Engineer: The target is a chemoreceptor zinc-binding domain-containing protein from Rhodobacterales, possibly just one domain: MSTPEIYQKLTDAIGAHGAWKHRLRVAVHMNDRQDLVKDAGDHHNCAFGRWLDGLSPEVRGSQEAQETIRRHAEFHSKASKVAQKIVLGQKDLALALLDAEFSEASKVLTSAVSRWKFAVSR

The starting design is a 66-residue minibinder: MIDIDQFTIPELYYLASIIYMEAVKKGNEEIVEALDFNSDEEQIKSFKKNRKSYEKYLLEFLKKRQ

The predicted pose of the binder on its target:
Amino acid sequence: MSTPEIYQKLTDAIGAHGAWKHRLRVAVHMNDRQDLVKDAGDHHNCAFGRWLDGLSPEVRGSQEAQETIRRHAEFHSKASKVAQKIVLGQKDLALALLDAEFSEASKVLTSAVSRWKFAVSR
Amino acid sequence: MIDIDQFTIPELYYLASIIYMEAVKKGNEEIVEALDFNSDEEQIKSFKKNRKSYEKYLLEFLKKRQ
């Protein structure tokens, strides 16, 4: 896989995962459904997660890739917790989690992906 | 000039998600920062302040609303 292809995938991941904040706020207002929990939490089934799973051992073995894989799983775990509160109708608690531990997980993931982007670009 | 008050709160969050992803893709840091809000009020203010920058998305959404 070429450096430009990796760089573009990492850029797309920043956008897609950063936008989850807005998607979860939509869900708070719309009293969203049970499938939100699965969609938010299934890090192997998002486009970035599938891309990560398909990486060669050489690419996946880098420190930056391994950190990103860990932070990505943590991100979806925190997103799932927000989604669970939404599904239960616990809007105030959902917003509190969204603004606290989800927000932190999102910043940490973005930082990890950005470090990987820097590593591949020099 | 598009009236932001004609949109519901969830419609604006939905649009914010789309505009945010495009802004990251294009490296538009000003828009990325403008869409980093933490309340419904901040969202409305951001759309009103940056209305011209978001006009394409707002118009396209209104067209699809039908």

What does the site look like?

Analyst: It is helical. The binder's first helix runs along target Gly15, Ala19, His22, Val26 and His29, while the loop after its second helix meets target Lys21 and Arg25. All structures and binding outcomes here come from computation, not measurement.

Engineer: Take Y20R, M21H and S39Y. Binder Tyr20 covers target Gly15, Gly18, Ala19 and His22, Met21 covers target Gly15, Ala16 and Ala19, and Ser39 grazes target Arg25. Is this variant predicted to bind more strongly?

Analyst: No, much more weakly, with no reliable pose. That patch of glycines and alanines probably suits hydrophobic cover better than polar groups.

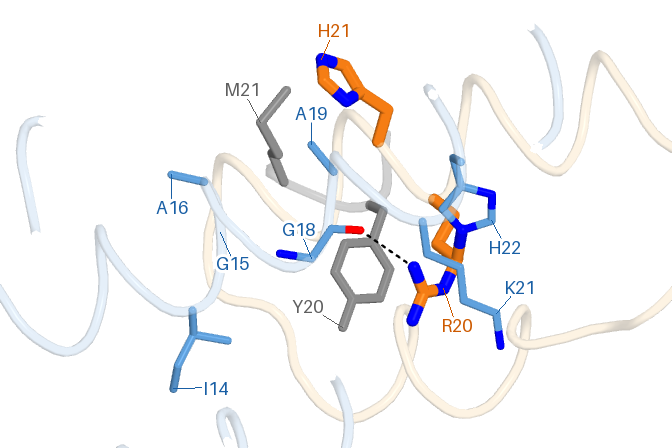
Y20R and M21H near target Gly15, Ala19 and His22, with old side chains gray, new ones orange and target residues blue. These views use one predicted model apiece and draw its polar contacts as dashes; a bond that most other predictions lack is treated as absent in the text.

Engineer: Are Y13K and D40R favourable? Binder Tyr13 lies against target Arg25, Val26 and His29, and Asp40 hydrogen-bonds to that histidine.

Analyst: They are predicted to be very unfavourable, and the binder's placement becomes uncertain. Added positive charge near target Arg25 may be responsible.

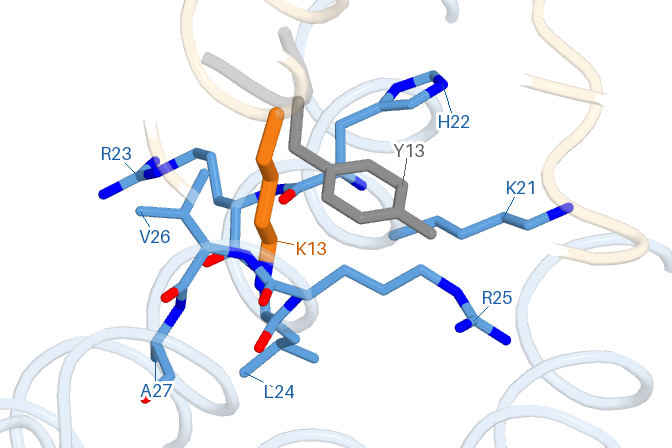
Y13K, overlaid on the earlier pose, near target Arg25 and Val26.

Engineer: P10R with F37Y: good idea or bad? Binder Pro10 touches target His29 and Met30. Phe37 rests on target His22, its backbone hydrogen-bonding to target Lys21.

Analyst: Bad; predicted binding plunges, leaving no dependable pose. Arginine may fit Pro10's compact contact poorly, or the added hydroxyl may crowd the loop.

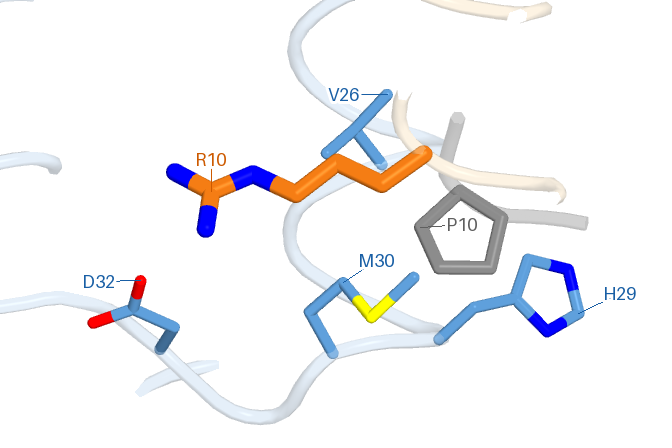
P10R near target Val26, His29 and Met30.

Engineer: Binder Gln6, Lys26 and Glu55 make no steady target contact. Do Q6K, K26A and E55S tighten the hold?

Analyst: In the prediction, yes, and this becomes the current lead. The new residues also stay off the target, though binder Pro10 now reaches target Val26. The contacts offer little explanation.

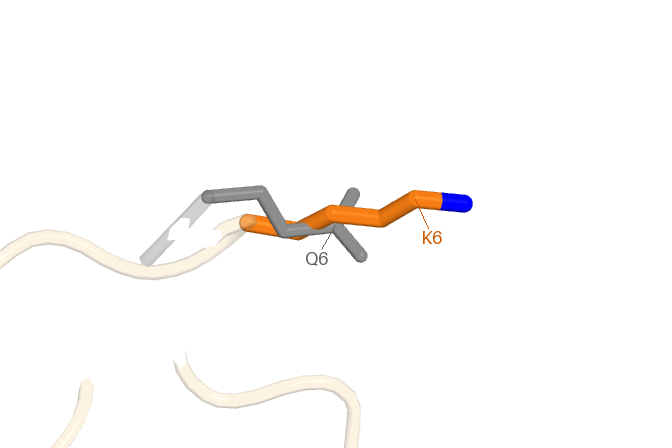
Q6K, with no target residue close enough to draw.

Engineer: Do N38Y and D40T improve on the current lead? Binder Asn38 hydrogen-bonds to target Lys21 and, through its backbone, target Arg25. Asp40 bonds to target His29.

Analyst: No, they are a large predicted step backward, without a trustworthy pose. These short polar residues may provide bonding geometry that the replacements cannot match.

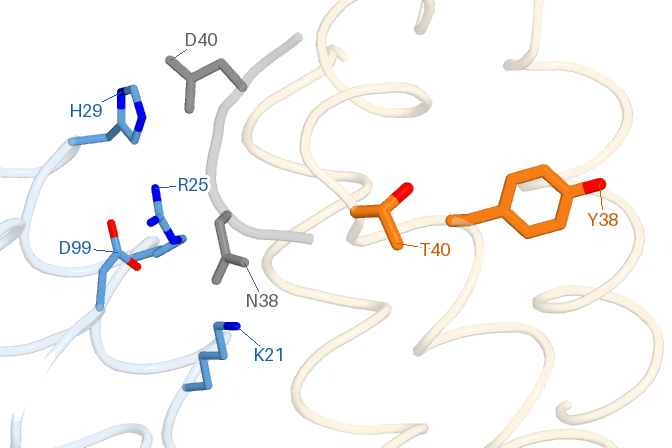
N38Y and D40T, overlaid on the earlier pose, near target Lys21, Arg25 and His29.

Engineer: Binder Val24 touches target Ile14 and Gly15, and Asp36 forms a salt bridge with target Lys21. Should V24N with D36E bind more strongly?

Analyst: No, modelled binding is far weaker. Asn24 keeps target Gly15 and hydrogen-bonds to target Thr11's backbone, but leaves Ile14. Glu36 loses the bridge, and binder Met21 slips off target Gly15. Keeping the charge seems insufficient when the reach changes.

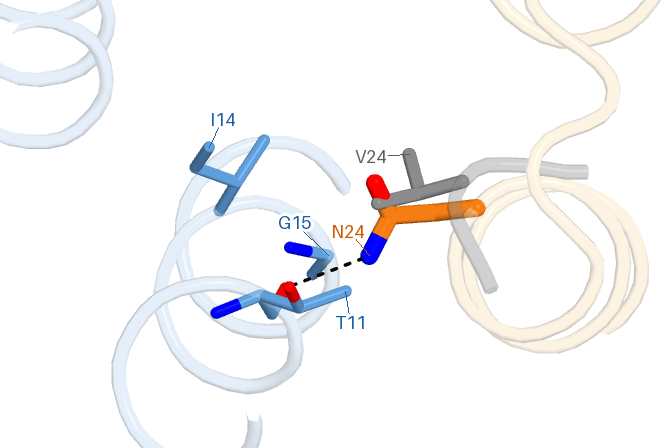
V24N near target Thr11, Ile14 and Gly15.

Engineer: Would Y13H, L35Y and N38S be favourable? Binder Tyr13 meets target Arg25 and His29, Leu35's backbone bonds to target His22, and Asn38 bonds to target Lys21 and Arg25.

Analyst: They are computed to be highly unfavourable, with no convincing pose. The shorter residues at 13 and 38 may miss their partners.

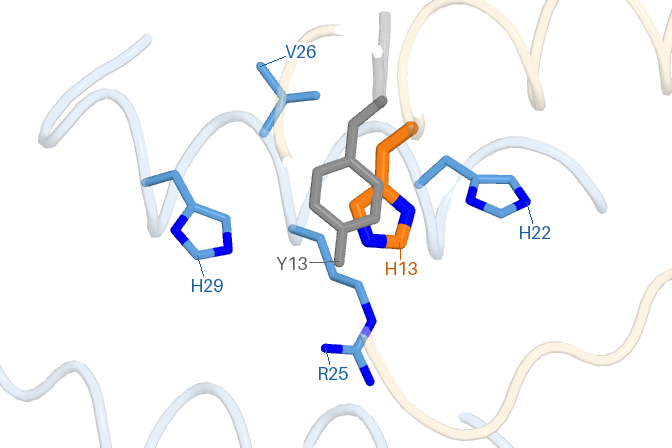
Y13H near target His22, Arg25 and His29.

Engineer: Y14V with K25R: good or bad for binding? Binder Tyr14 only brushes target Val26, and Lys25 skims target Thr11 and Asp12.

Analyst: Good; predicted affinity rises, making this the current lead. Binder Val14 nestles against target Val26, binder Arg25 forms a salt bridge with target Asp12, and binder Tyr13 gains target His22. Snugger packing and charge pairing could both contribute.

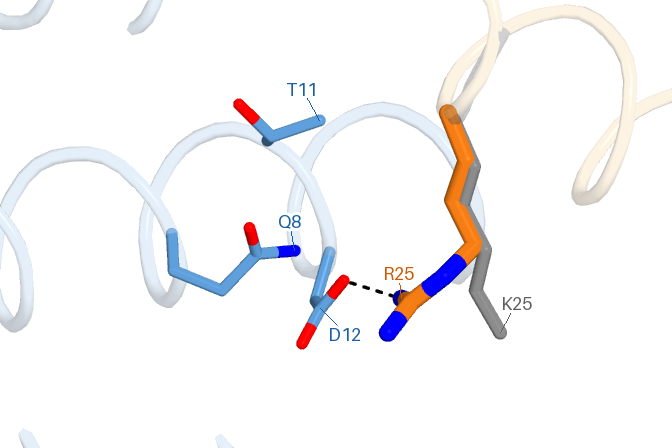
K25R near target Gln8, Thr11 and Asp12.

Engineer: Do Y20D and V24L grip more tightly? Binder Tyr20 spans the target from Gly15 to His22, and Val24 meets target Ile14 and Gly15.

Analyst: No, the predicted grip loosens greatly and the pose is unresolved. Aspartate probably covers that patch poorly, and leucine may be too long.

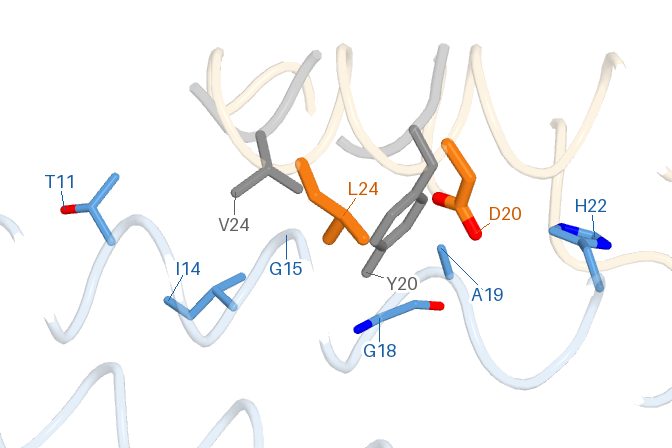
Y20D and V24L near target Ile14, Gly15, Ala19 and His22.

Engineer: Are I9Y, Y13Q and Y20K an improvement? Binder Ile9 touches target His29. Tyr13 contacts target His22, Arg25 and His29, now hydrogen-bonding to the arginine. Tyr20 covers the glycine-rich patch.

Analyst: No, a major predicted setback, with no credible placement. Removing both broad rings from the helix's binding face is a plausible cause.

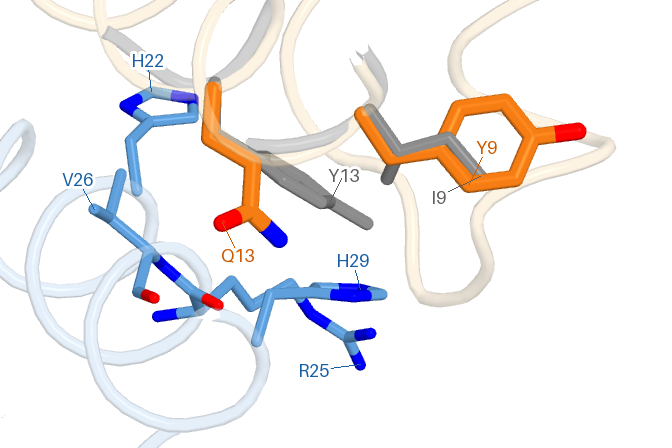
Y13Q and I9Y, overlaid on the earlier pose, near target Arg25 and His29.

Engineer: Binder Tyr13 has those same contacts, binder Arg25 pairs with target Asp12, and Phe37 meets target Lys21 and His22. Do Y13E, R25H and F37H strengthen binding?

Analyst: No, it is predicted to weaken sharply. Glu13 does bridge to target Arg25 and hydrogen-bond to target His22, but binder His25 loses the Asp12 bridge and His37 merely grazes target Lys21. Binder Tyr20 and Leu35 also release target His22. The new polar bonds apparently cannot compensate.

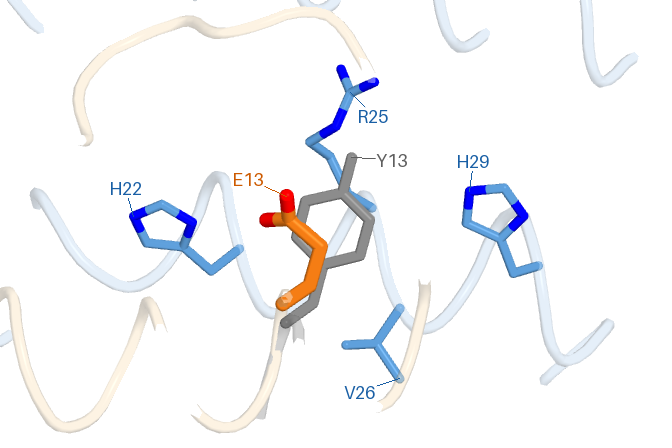
Y13E near target His22, Arg25 and His29.

Engineer: Are V24N, N38D and S39R favourable? Binder Val24 meets target Ile14 and Gly15, Asn38 bonds to target Lys21 and Arg25, and Ser39 brushes that arginine.

Analyst: The prediction is strongly unfavourable. Asn24 again trades target Ile14 for Thr11's backbone. Asp38 bridges to target Lys21 but sits near target Asp99, which probably repels it. Arg39 adds little, and binder Tyr13 loses its hydrogen bond.

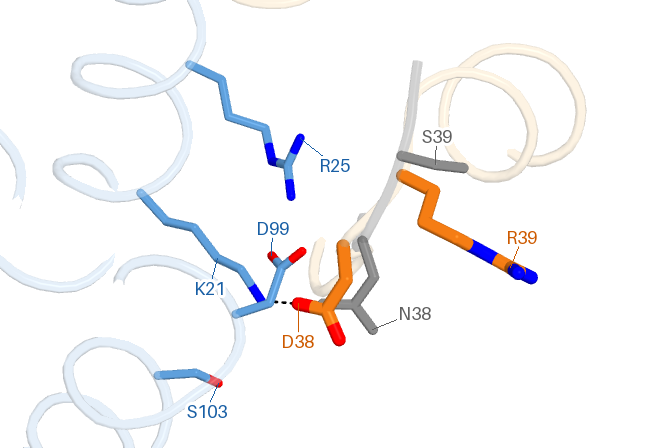
N38D and S39R near target Lys21, Arg25 and Asp99.

Engineer: I9N, A16Q and S39Y: good idea or bad? Binder Ile9 touches target His29, binder Ala16 touches target His22, and Ser39 skims target Arg25.

Analyst: Bad; computed binding collapses and no pose is reliable. Asparagine sacrifices hydrophobic surface, and glutamine may crowd target His22.

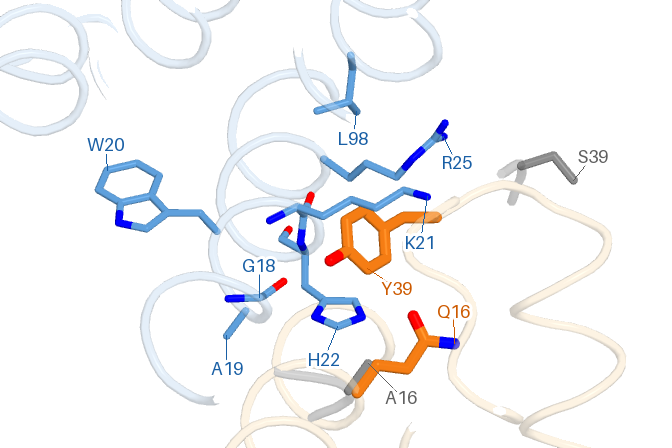
S39Y and A16Q, overlaid on the earlier pose, near target His22 and Arg25.

Engineer: Do I9V, A16Y and L35N hold on more tightly? Binder Ile9 meets target His29, while binder Ala16 and Leu35's backbone meet target His22.

Analyst: No, the modelled hold is much looser. Val9 and Tyr16 keep their partners, but Asn35 loses the backbone bond. Binder Tyr20 leaves target Ala19 and His22, and Tyr13's hydrogen bond disappears. Bulk at 16 may push its neighbours away.

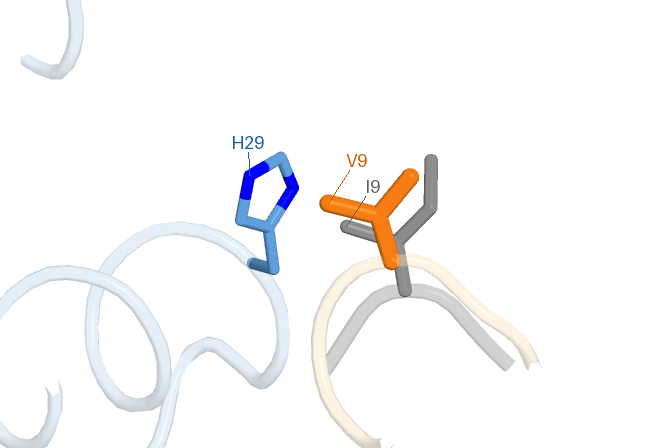
I9V beside target His29.

Engineer: Do A16L, R25A and D40H beat the current lead? Binder Ala16, Arg25 and Asp40 engage target His22, Asp12 and His29, respectively.

Analyst: No, predicted binding falls far behind, with the pose in doubt. Alanine cannot form the salt bridge, and position 16 again grows, so several causes are plausible.

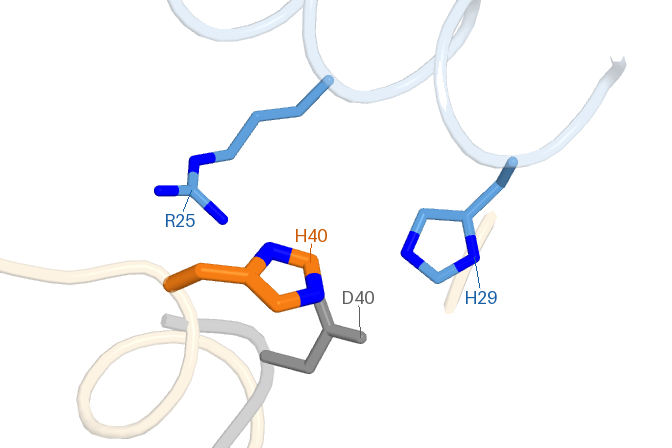
D40H, overlaid on the earlier pose, near target Arg25 and His29.

Engineer: Binder Glu29, Ile44 and Lys64 have no steady target contact. Should E29Q, I44V and K64R bind more strongly?

Analyst: Yes, predicted binding is stronger, so this becomes the current lead. The replacements make no steady contact either, leaving the gain unexplained.

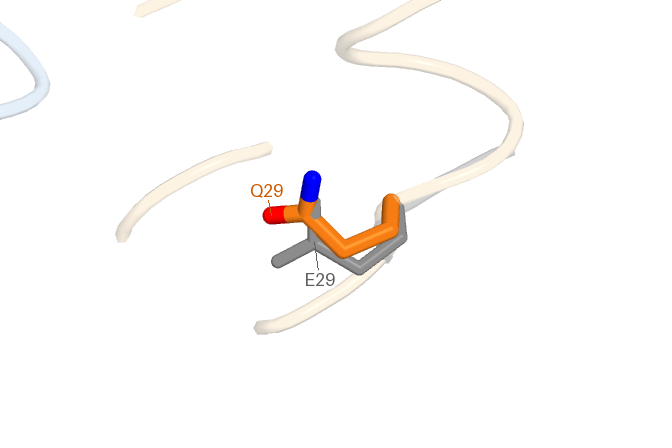
E29Q, with no target residue near enough to show.

Engineer: Which design is best overall?

Analyst: That one, with a confidently modelled interface and far better predicted binding than the start. It carries Q6K, Y14V, K25R, K26A, E29Q, I44V, E55S and K64R: MIDIDKFTIPELYVLASIIYMEAVRAGNQEIVEALDFNSDEEQVKSFKKNRKSYSKYLLEFLKRRQ

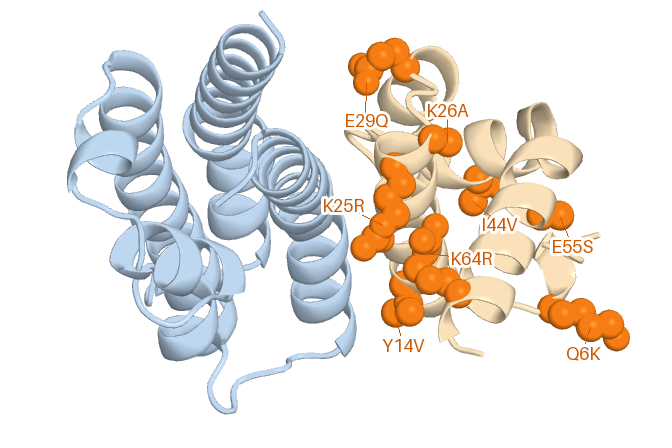
The final complex, target pale blue and binder pale orange, with substituted side chains as orange spheres.

Engineer: What does this target want from a binder?

Analyst: Substitutions came in groups, so individual preferences are inferences. The predictions favour a largely hydrophobic first helix: Ile9 and Pro10 at target His29, Tyr13 across target His22, Arg25 and His29, a small Ala16 beside target His22, and Tyr20, Met21 and Val24 over the patch around target Gly15. Binder Val14 suits target Val26, and binder Arg25 pairs with target Asp12.

Further along the binder, they favour keeping Leu35 and Phe37 at target His22, the short polar Asp36 and Asn38 at target Lys21, and Asp40 at target His29. They argue against replacing the interface tyrosines with polar or charged residues, adding bulk at binder position 16, or placing an acid beside target Asp99.